The target was a nuclear transport factor 2 family protein from Alphaproteobacteria.

Target sequence: MRGFSGDLADRIAIRERIEAYNDAVFRKDAEDWAECWAQDAQWQVGDHAASGREAIRDLWVRLMAGFDAASMYVNHGALAIDGDHADSRCYMLEMLKGADGSERLVSGQYDDMLRRDTDGIWRFTARRYTVLQVR

Starting nanobody, numbered sequentially along its chain: QVQLVESGGGLVQAGGSLRLSCAASGFTEGIVFMAWYRQAPGKQRELVAAIFLFDFPYYADFVKGRFTISRGNAKNTVYLQMNSLSVEDTAVYYCATRVLRDGRDTYDYWGQGTQVTVSS

Modelled complex:
């Protein structure tokens, strides 16, 4: 998948969905973060997987409990929209301050599927996070 | 509600190896990371290595390449394999963990420590 295609308003809404996800990470706001996901969503992150918004929220809360601070920056790589469905690829740079005193940078890739729900809001139906580099 | 027991410390010659163990008991299903710290006399406690719920180990710059942190099969035991030890590695080594309870509250637990002494 290459480039950005689809209705301009939908492309902006999807970019803002991805950025709202990252904003919730900065704020450690589990409720806002969970609202980015469809009720029936799937999340794959390393060797962890979760199905459904509630389980996804619970896994994220557990993962984030090890960090005092997290920053997440996105570079959008590709987007393809087909009606009420979309595929996205984006890259993340995370700055993590561990509760153990560690500090690290993580470079990653999200491969995403999104759906425009009946309320008109684009939400993730699947996200797969692949770690590219850790420093 | 979590107890940590370290073992494997002792006296070793420079260039030698030791393997430290830390066993966690109690409410271990809430563990979010396990880590090794050390404290030499007159110095601040410092992080040596950690292993988070993601299986990506962290190592402090001073130990990279010499030490390896790993989990045991039950995932409530961690090991620190220490190779190529030098006198500067002499310290009390502490195991520590963070536990998430009720999906919200975090608690930190520390072991009693195990002495590592490296002779020249």
């Amino acid at each position: 998948m290459r480039g950005f295609s689809g209705d301009l308003a939908d492309r902006i809404a999807i970019r803002e969905r991805i950025e709202a996800y990252n904003d919730a990470v900065f704020r450690k706001d589990a409720e806002d973060w969970a609202e980015c996901w469809a009720q029936d969503a799937q999340w794959q992150v390393g060797d962890h997987a979760a199905s459904g918004r509630e389980a996804i929220r619970d896994l994220w809360v557990r993962l984030m409990a090890g960090f005092d601070a997290a920053s997440m920056y996105v570079n959008h790589g590709a987007l393809a929209i087909d009606g009420d469905h979309a595929d996205s690829r984006c890259y993340m740079l995370e700055m993590l301050k561990g509760a153990d005193g560690s500090e690290r940078l993580v470079s990653g890739q999200y491969d995403d599927m999104l759906r425009r729900d009946t309320d008109g809001i684009w939400r993730f139906t699947a996200r797969r996070y692949t770690v590219l580099q850790v420093r | 509600q979590v107890q940590l027991v370290e073992s494997g410390g002792g006296l070793v010659q420079a260039g030698g190896s030791l393997r430290l163990s830390c066993a966690a008991s109690g409410f271990t299903e809430g563990i979010v990371f396990m880590a090794w710290y050390r404290q030499a006399p007159g110095k601040q406690r410092e992080l040596v290595a950690a292993i988070f719920l993601f299986d990506f180990p962290y190592y402090a710059d001073f130990v990279k390449g010499r030490f390896t942190i790993s989990r045991g099969n039950a995932k409530n035991t961690v090991y620190l394999q220490m190779n190529s030890l030098s006198v500067e590695d002499t310290a009390v080594y502490y195991c520590a963990t963070r536990v998430l309870r009720d999906g919200r509250d975090t608690y930190d637990y520390w072991g009693q420590g195990t002495q590592v002494t490296v002779s020249s």

All structures and effects on binding were computed, and none was tested experimentally.

The first round tried F52L+Y58S+T106L, which was classified as reducing predicted affinity. In the starting binder, CDR2 residue Phe52 lay against the target's Gly66, Phe67 and Asp100, and binder Tyr58 against target Ser102 and Arg104. Thr106 in CDR3 only grazed target Ala65. The variant could not be placed reliably. Removing two aromatic rings may have cost too much packing, but no single replacement could be blamed.

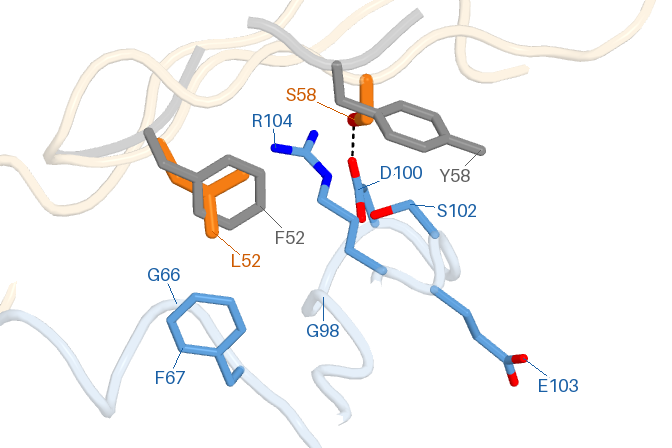
F52L and Y58S near target Gly66, Phe67, Asp100, Ser102 and Arg104, with old side chains gray, new ones orange and target residues blue. Dashes in these pictures mark polar contacts in a single prediction; the text follows the consensus of the predictions, so the two can differ.

L53I+F54L+Y58S, all in CDR2, was predicted to be a wash and was not kept. Binder Ile53 retained the backbone hydrogen bond to target His48 and the packing on Arg62 and Leu63, while binder Leu54 met the same residues as the phenylalanine had. The binder's small Ser58 hardly reached the tyrosine's former partners, but its Ala50 gained contact with target Asp100, perhaps in compensation.

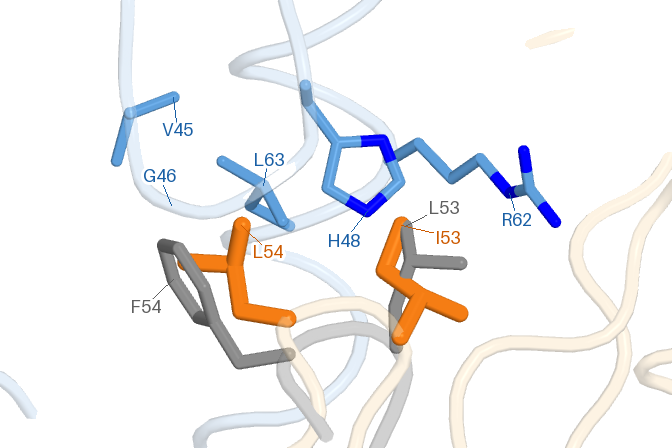
L53I and F54L beside target Val45, His48, Arg62 and Leu63.

F54L alone yielded a binder expected to grip about as firmly as the best design so far, still the starting sequence. Binder Leu54 rested on target Val45 and Leu63, although neither it nor its neighbor Leu53 packed against target His48 any longer. A smaller hydrophobic side chain seemed adequate here but offered no advantage.

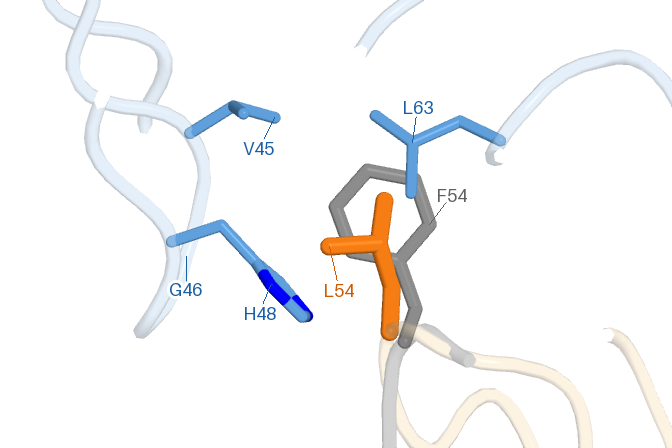
F54L with target Val45, His48 and Leu63.

The CDR3 mutant R98N was classed as affinity-reducing in the predictions. Binder Arg98 had formed a hydrogen bond to the backbone of Ala65 in a target helix, and with asparagine no dependable complex emerged. The shorter side chain probably could not span that distance.

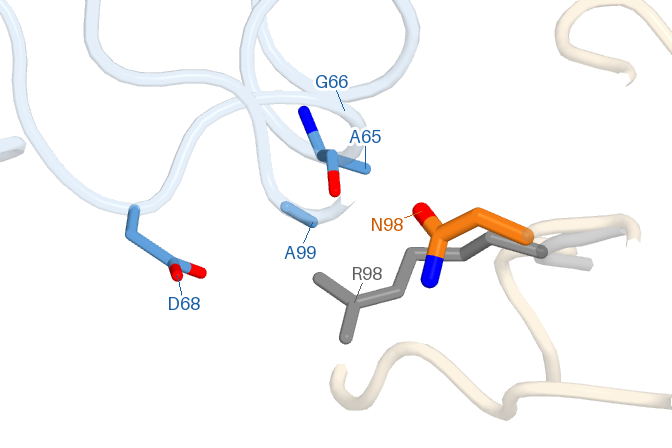
R98N overlaid on the earlier design's pose, near target Ala65, Gly66 and Asp68.

F33E, in CDR1, was a predicted setback. Binder Phe33 had covered target Gly66 and the loop residues Ala99 and Asp100. The variant's placement was uncertain, but glutamate would remove a broad packing surface and could bring a negative charge close to that aspartate.

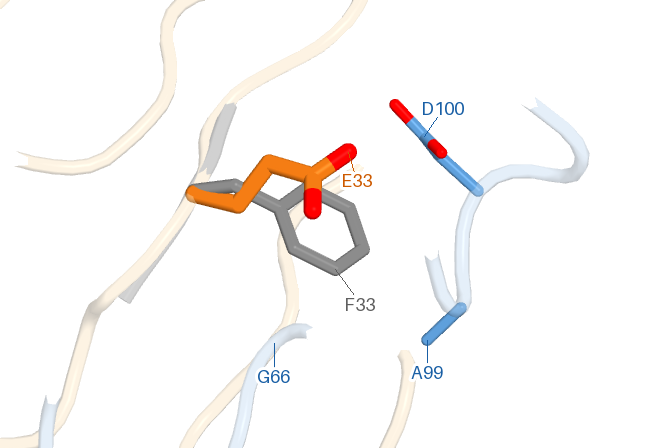
F33E superimposed on the earlier design's pose, with target Gly66, Ala99 and Asp100.

I31W+F56K+L100M gave a binder modeled to hold less firmly than the best design so far. The replacements spanned all three CDRs: the backbone of Ile31 had bonded to target Arg62, binder Phe56 had touched target Val131, and binder Leu100 had lain along the target's Val61, Arg62 and Ala65. With no trustworthy model of the new complex, the effects of added bulk, charge and flexibility could not be separated.

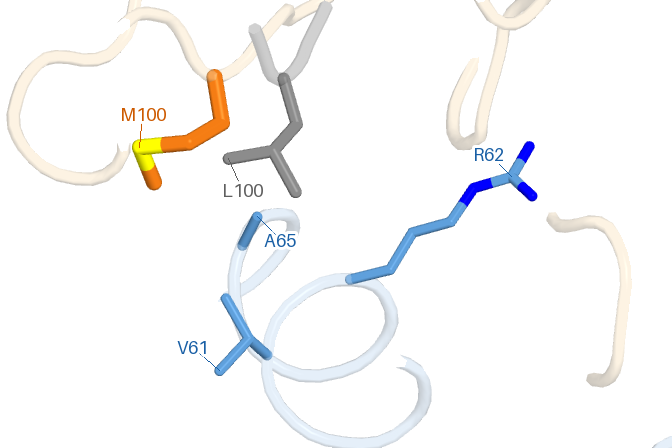
L100M laid onto the earlier design's pose, beside target Val61, Arg62 and Ala65.

For E29W, in CDR1, the computed classification was affinity-reducing. Binder Glu29 had hydrogen-bonded to target Arg62 through its backbone, which tryptophan could in principle also do, so the contacts did not explain why the variant lacked a clear binding position. The large ring may have altered the loop's shape.

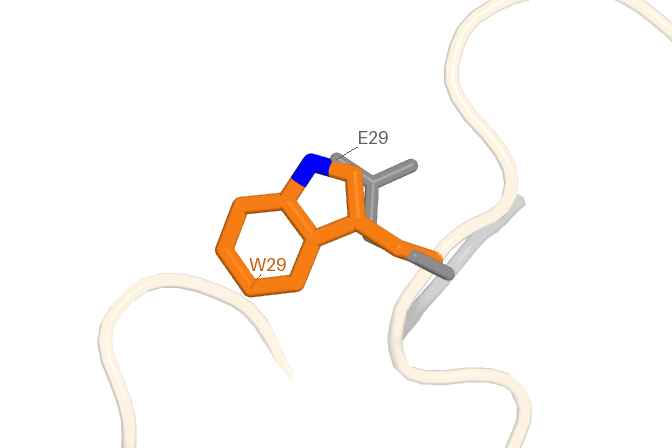
E29W, with no target residue near enough to be drawn.

L53Q was likely a step backward for predicted binding. Binder Leu53 had nestled among target His48, Arg62 and Leu63, and the glutamine variant found no convincing fit. Since isoleucine had been tolerated in an earlier combination, the probable difficulty was placing a polar amide at a site suited to hydrocarbon.

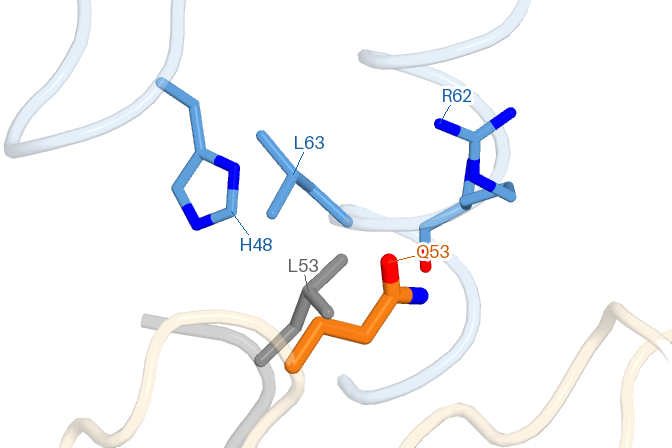
L53Q among target His48, Arg62 and Leu63.

T106I produced a binder predicted to grip more firmly than the best design so far, and it was carried forward. Where the CDR3 threonine had only brushed target Ala65, isoleucine packed against it. Both side chains branch at the beta carbon, but isoleucine is longer and has no hydroxyl, which plausibly made it a better partner for the alanine's methyl group.

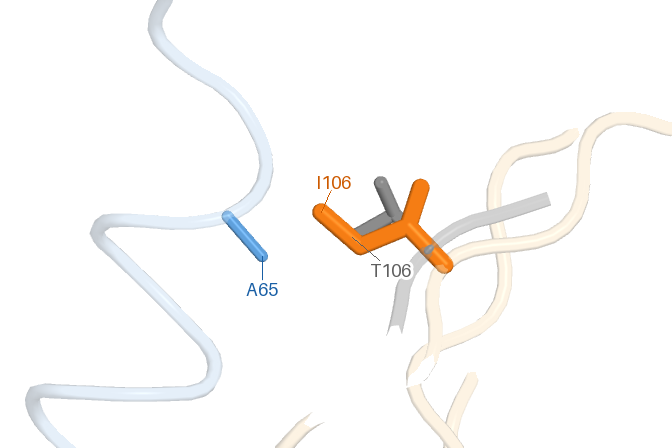
T106I next to target Ala65.

G30Y, made on the T106I design, was classified as lowering predicted affinity. Gly30 in CDR1 had made only glancing contact with target Arg62, but it sat between the binder's Glu29 and Ile31, whose backbones had bonded to that arginine in the starting design. The variant could not be positioned with confidence. Tyrosine may have crowded this stretch or prevented a backbone shape available to glycine.

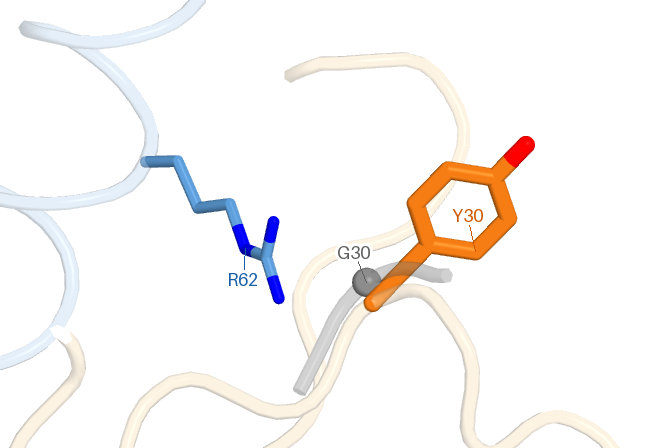
G30Y close to target Arg62.

L53I+P57T+G103R was predicted to be a large improvement, and all three replacements joined T106I in the best design so far. In CDR2, Ile53 kept the leucine's contacts with target Arg62 and Leu63 and also reached Leu59. Binder Pro57 had scarcely met target Arg104, whereas Thr57 made a backbone hydrogen bond to it. In CDR3, Gly103 had merely skimmed target Val61, but the arginine replacing it packed on target Asp58 and formed a salt bridge with it.

Neighboring contacts shifted too. Binder Phe54 gained packing on target Trp43, and binder Asp55 a hydrogen bond to target His48. Binder Phe56 moved from target Val131 to Val45 and gave up a backbone bond to target Arg104. Removing proline may have let CDR2 settle against the target's strands while the new charge pair secured CDR3, but the round did not isolate any one contribution.

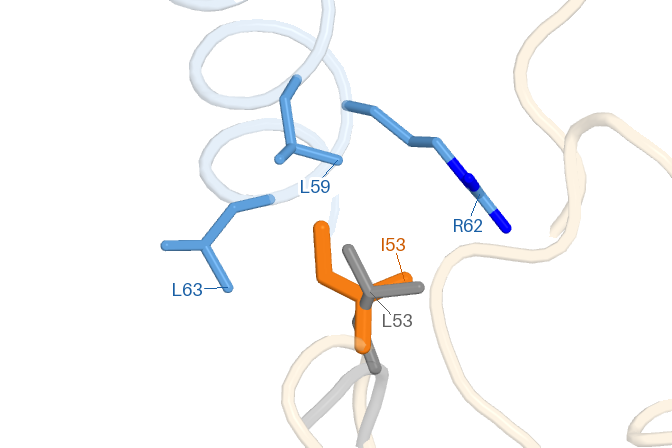
L53I against target Leu59, Arg62 and Leu63.

F52I yielded a binder expected to hold far less firmly than this new best design. The ring of binder Phe52 had bridged target Gly66, Phe67 and Asp100, and no reliable arrangement was found with isoleucine. Hydrophobicity alone was evidently insufficient, and branching close to the backbone may have fitted poorly.

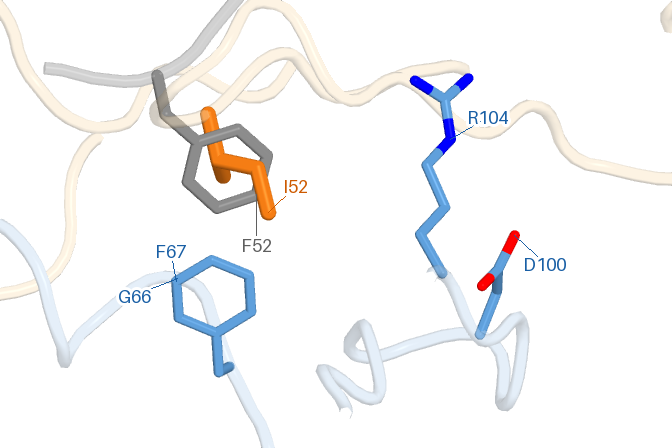
F52I with target Gly66, Phe67 and Asp100.

The mutant L100I fell in the affinity-reducing class by prediction. Binder Ile100 stayed on target Arg62 but traded Val61 for Ala65. Binder Arg103 lost its packing on target Asp58 and approached the like-charged target Arg57, while binder Glu29 lost its backbone bond to target Arg62. Moving a single branch point appeared to disturb the fit along the helix.

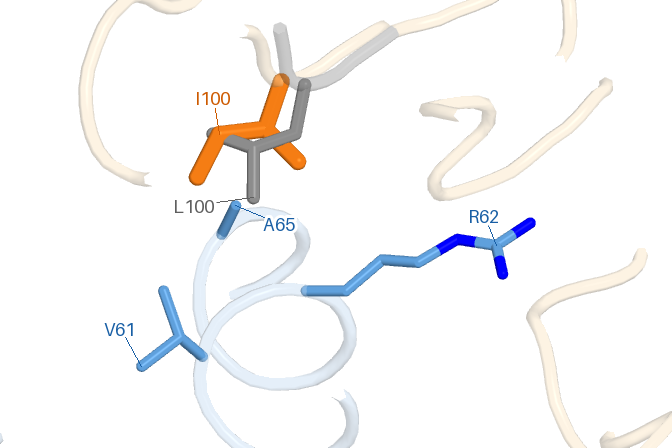
L100I alongside target Val61, Arg62 and Ala65.

F33M was computed to be a major setback. Binder Met33 made no lasting contact where phenylalanine had covered target Gly66, Ala99 and Asp100. Hydrogen bonds from binder Glu29 and Ile31 to target Arg62 disappeared, as did that from framework Tyr37 to the backbone of target Asp100. A new salt bridge between binder Arg98 and target Asp68, and packing of binder Leu100 on target Ala65, did not compensate. Together with F33E, this suggested that the flat ring helped seat the surrounding interface.

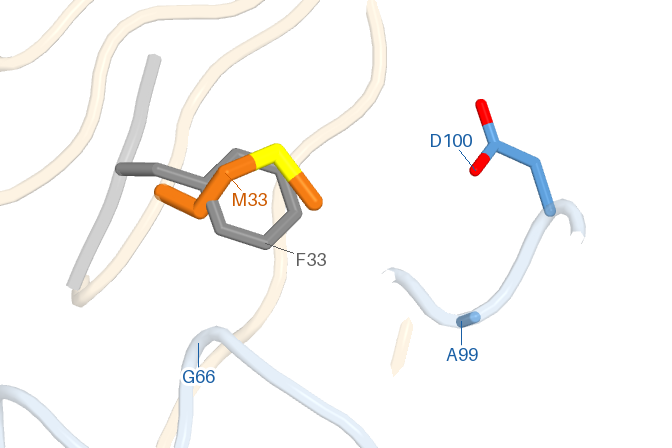
F33M facing target Gly66, Ala99 and Asp100.

Y58W gave a binder with a much weaker predicted grip than the best design so far. Yet binder Trp58 still packed on target Ser102 and Arg104, and it added a hydrogen bond to the backbone of target Glu103. The only contact lost was the bond from binder Glu29 to target Arg62, which left the size of the drop largely unexplained.

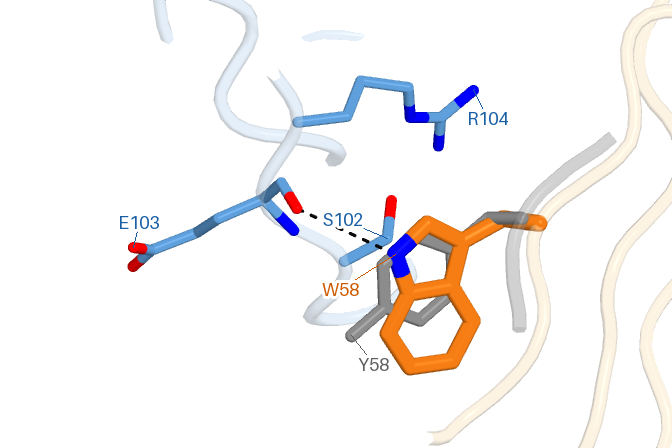
Y58W beside target Ser102, Glu103 and Arg104.

F52I+Y58G+D102T received a predicted classification of strongly affinity-reducing. It removed the CDR2 rings that had rested on target Phe67 and Arg104 and their neighbors, along with the binder's Asp102, a CDR3 residue with no consistent target contact. No credible complex resulted. F52I had been very damaging alone and might have sufficed, so little could be inferred about the other two replacements.

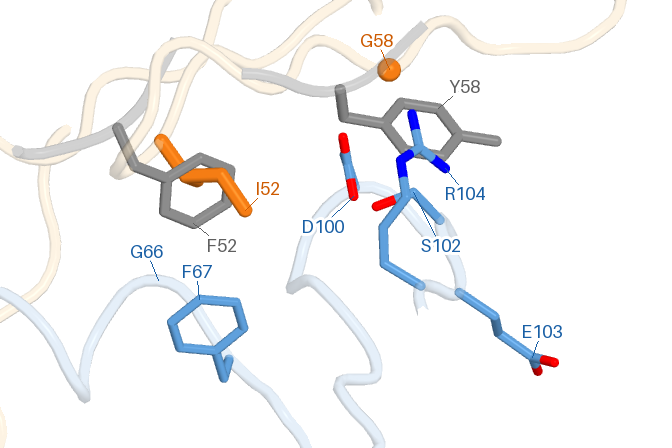
F52I and Y58G near target Gly66, Phe67, Asp100, Ser102 and Arg104.

F52L by itself was likely a wash for modeled affinity and was not adopted. Binder Leu52 kept contact with target Phe67 but lost Gly66 and Asp100, and binder Arg103 drew near the positively charged target Arg57. The contrast with isoleucine suggested that shape mattered more than aromaticity here, since leucine, like phenylalanine, branches one carbon farther from the backbone.

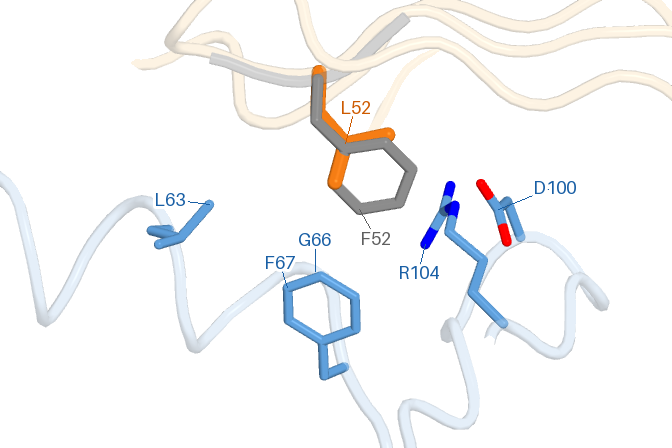
F52L amid target Leu63, Gly66, Phe67 and Asp100.

R98L left a binder predicted to grip far less firmly than the best design so far. Leucine's side chain could not supply the hydrogen bond from binder Arg98 to the backbone of target Ala65, and the variant had no well-defined place on the target. Taken with R98N, this pointed to a need for both length and a hydrogen bond donor.

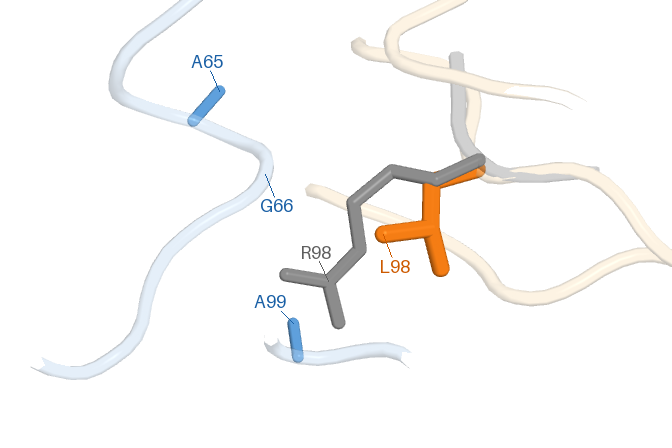
R98L overlaid on the earlier design's pose, with target Ala65, Gly66 and Ala99.

The best design overall carried L53I+P57T+G103R+T106I. It ranked far above the start in predicted binding, and its interface was modeled with confidence.

Final sequence: QVQLVESGGGLVQAGGSLRLSCAASGFTEGIVFMAWYRQAPGKQRELVAAIFIFDFTYYADFVKGRFTISRGNAKNTVYLQMNSLSVEDTAVYYCATRVLRDRRDIYDYWGQGTQVTVSS

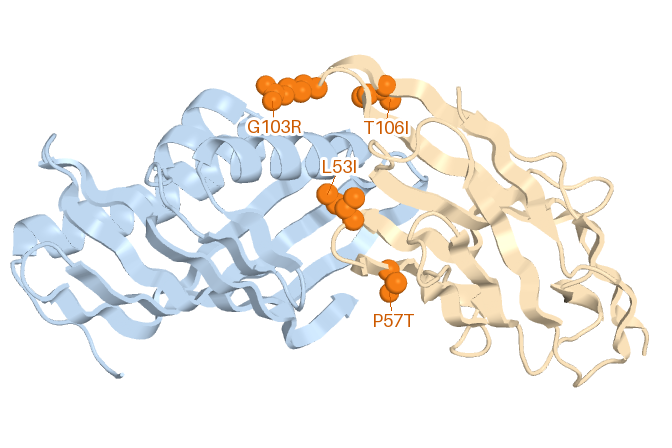
The whole final complex, with the target pale blue, the binder pale orange and side chains that differ from the start as orange spheres.

The predictions favored a binder that covered the target's helix from Asp58 to Gly66 and extended onto the nearby strands and the loop at Asp100. Along the helix, they favored the binder's Leu100 and Ile106 for nonpolar packing, the long donor Arg98 for the backbone of target Ala65, and an unchanged CDR1 stretch from Glu29 to Ile31 beside target Arg62. At the loop, they favored an aromatic ring at binder position 33, accompanied by framework Tyr37 and Leu47. In CDR2, phenylalanine or leucine served at positions 52 and 54, and position 53 suited an aliphatic side chain. The binder's Ile53, Thr57 and Arg103 were favored as a set, providing helix packing, a backbone bond to target Arg104 and a salt bridge to target Asp58.

The binder changes to avoid, on these predictions, were isoleucine at 52 or 100, bulky rings at 29 or 30, glutamine at 53, and loss of Phe33 or Arg98. Tyrosine remained the safest choice at binder position 58, where serine was tolerated in one combination but tryptophan was strongly disfavored despite its added hydrogen bond.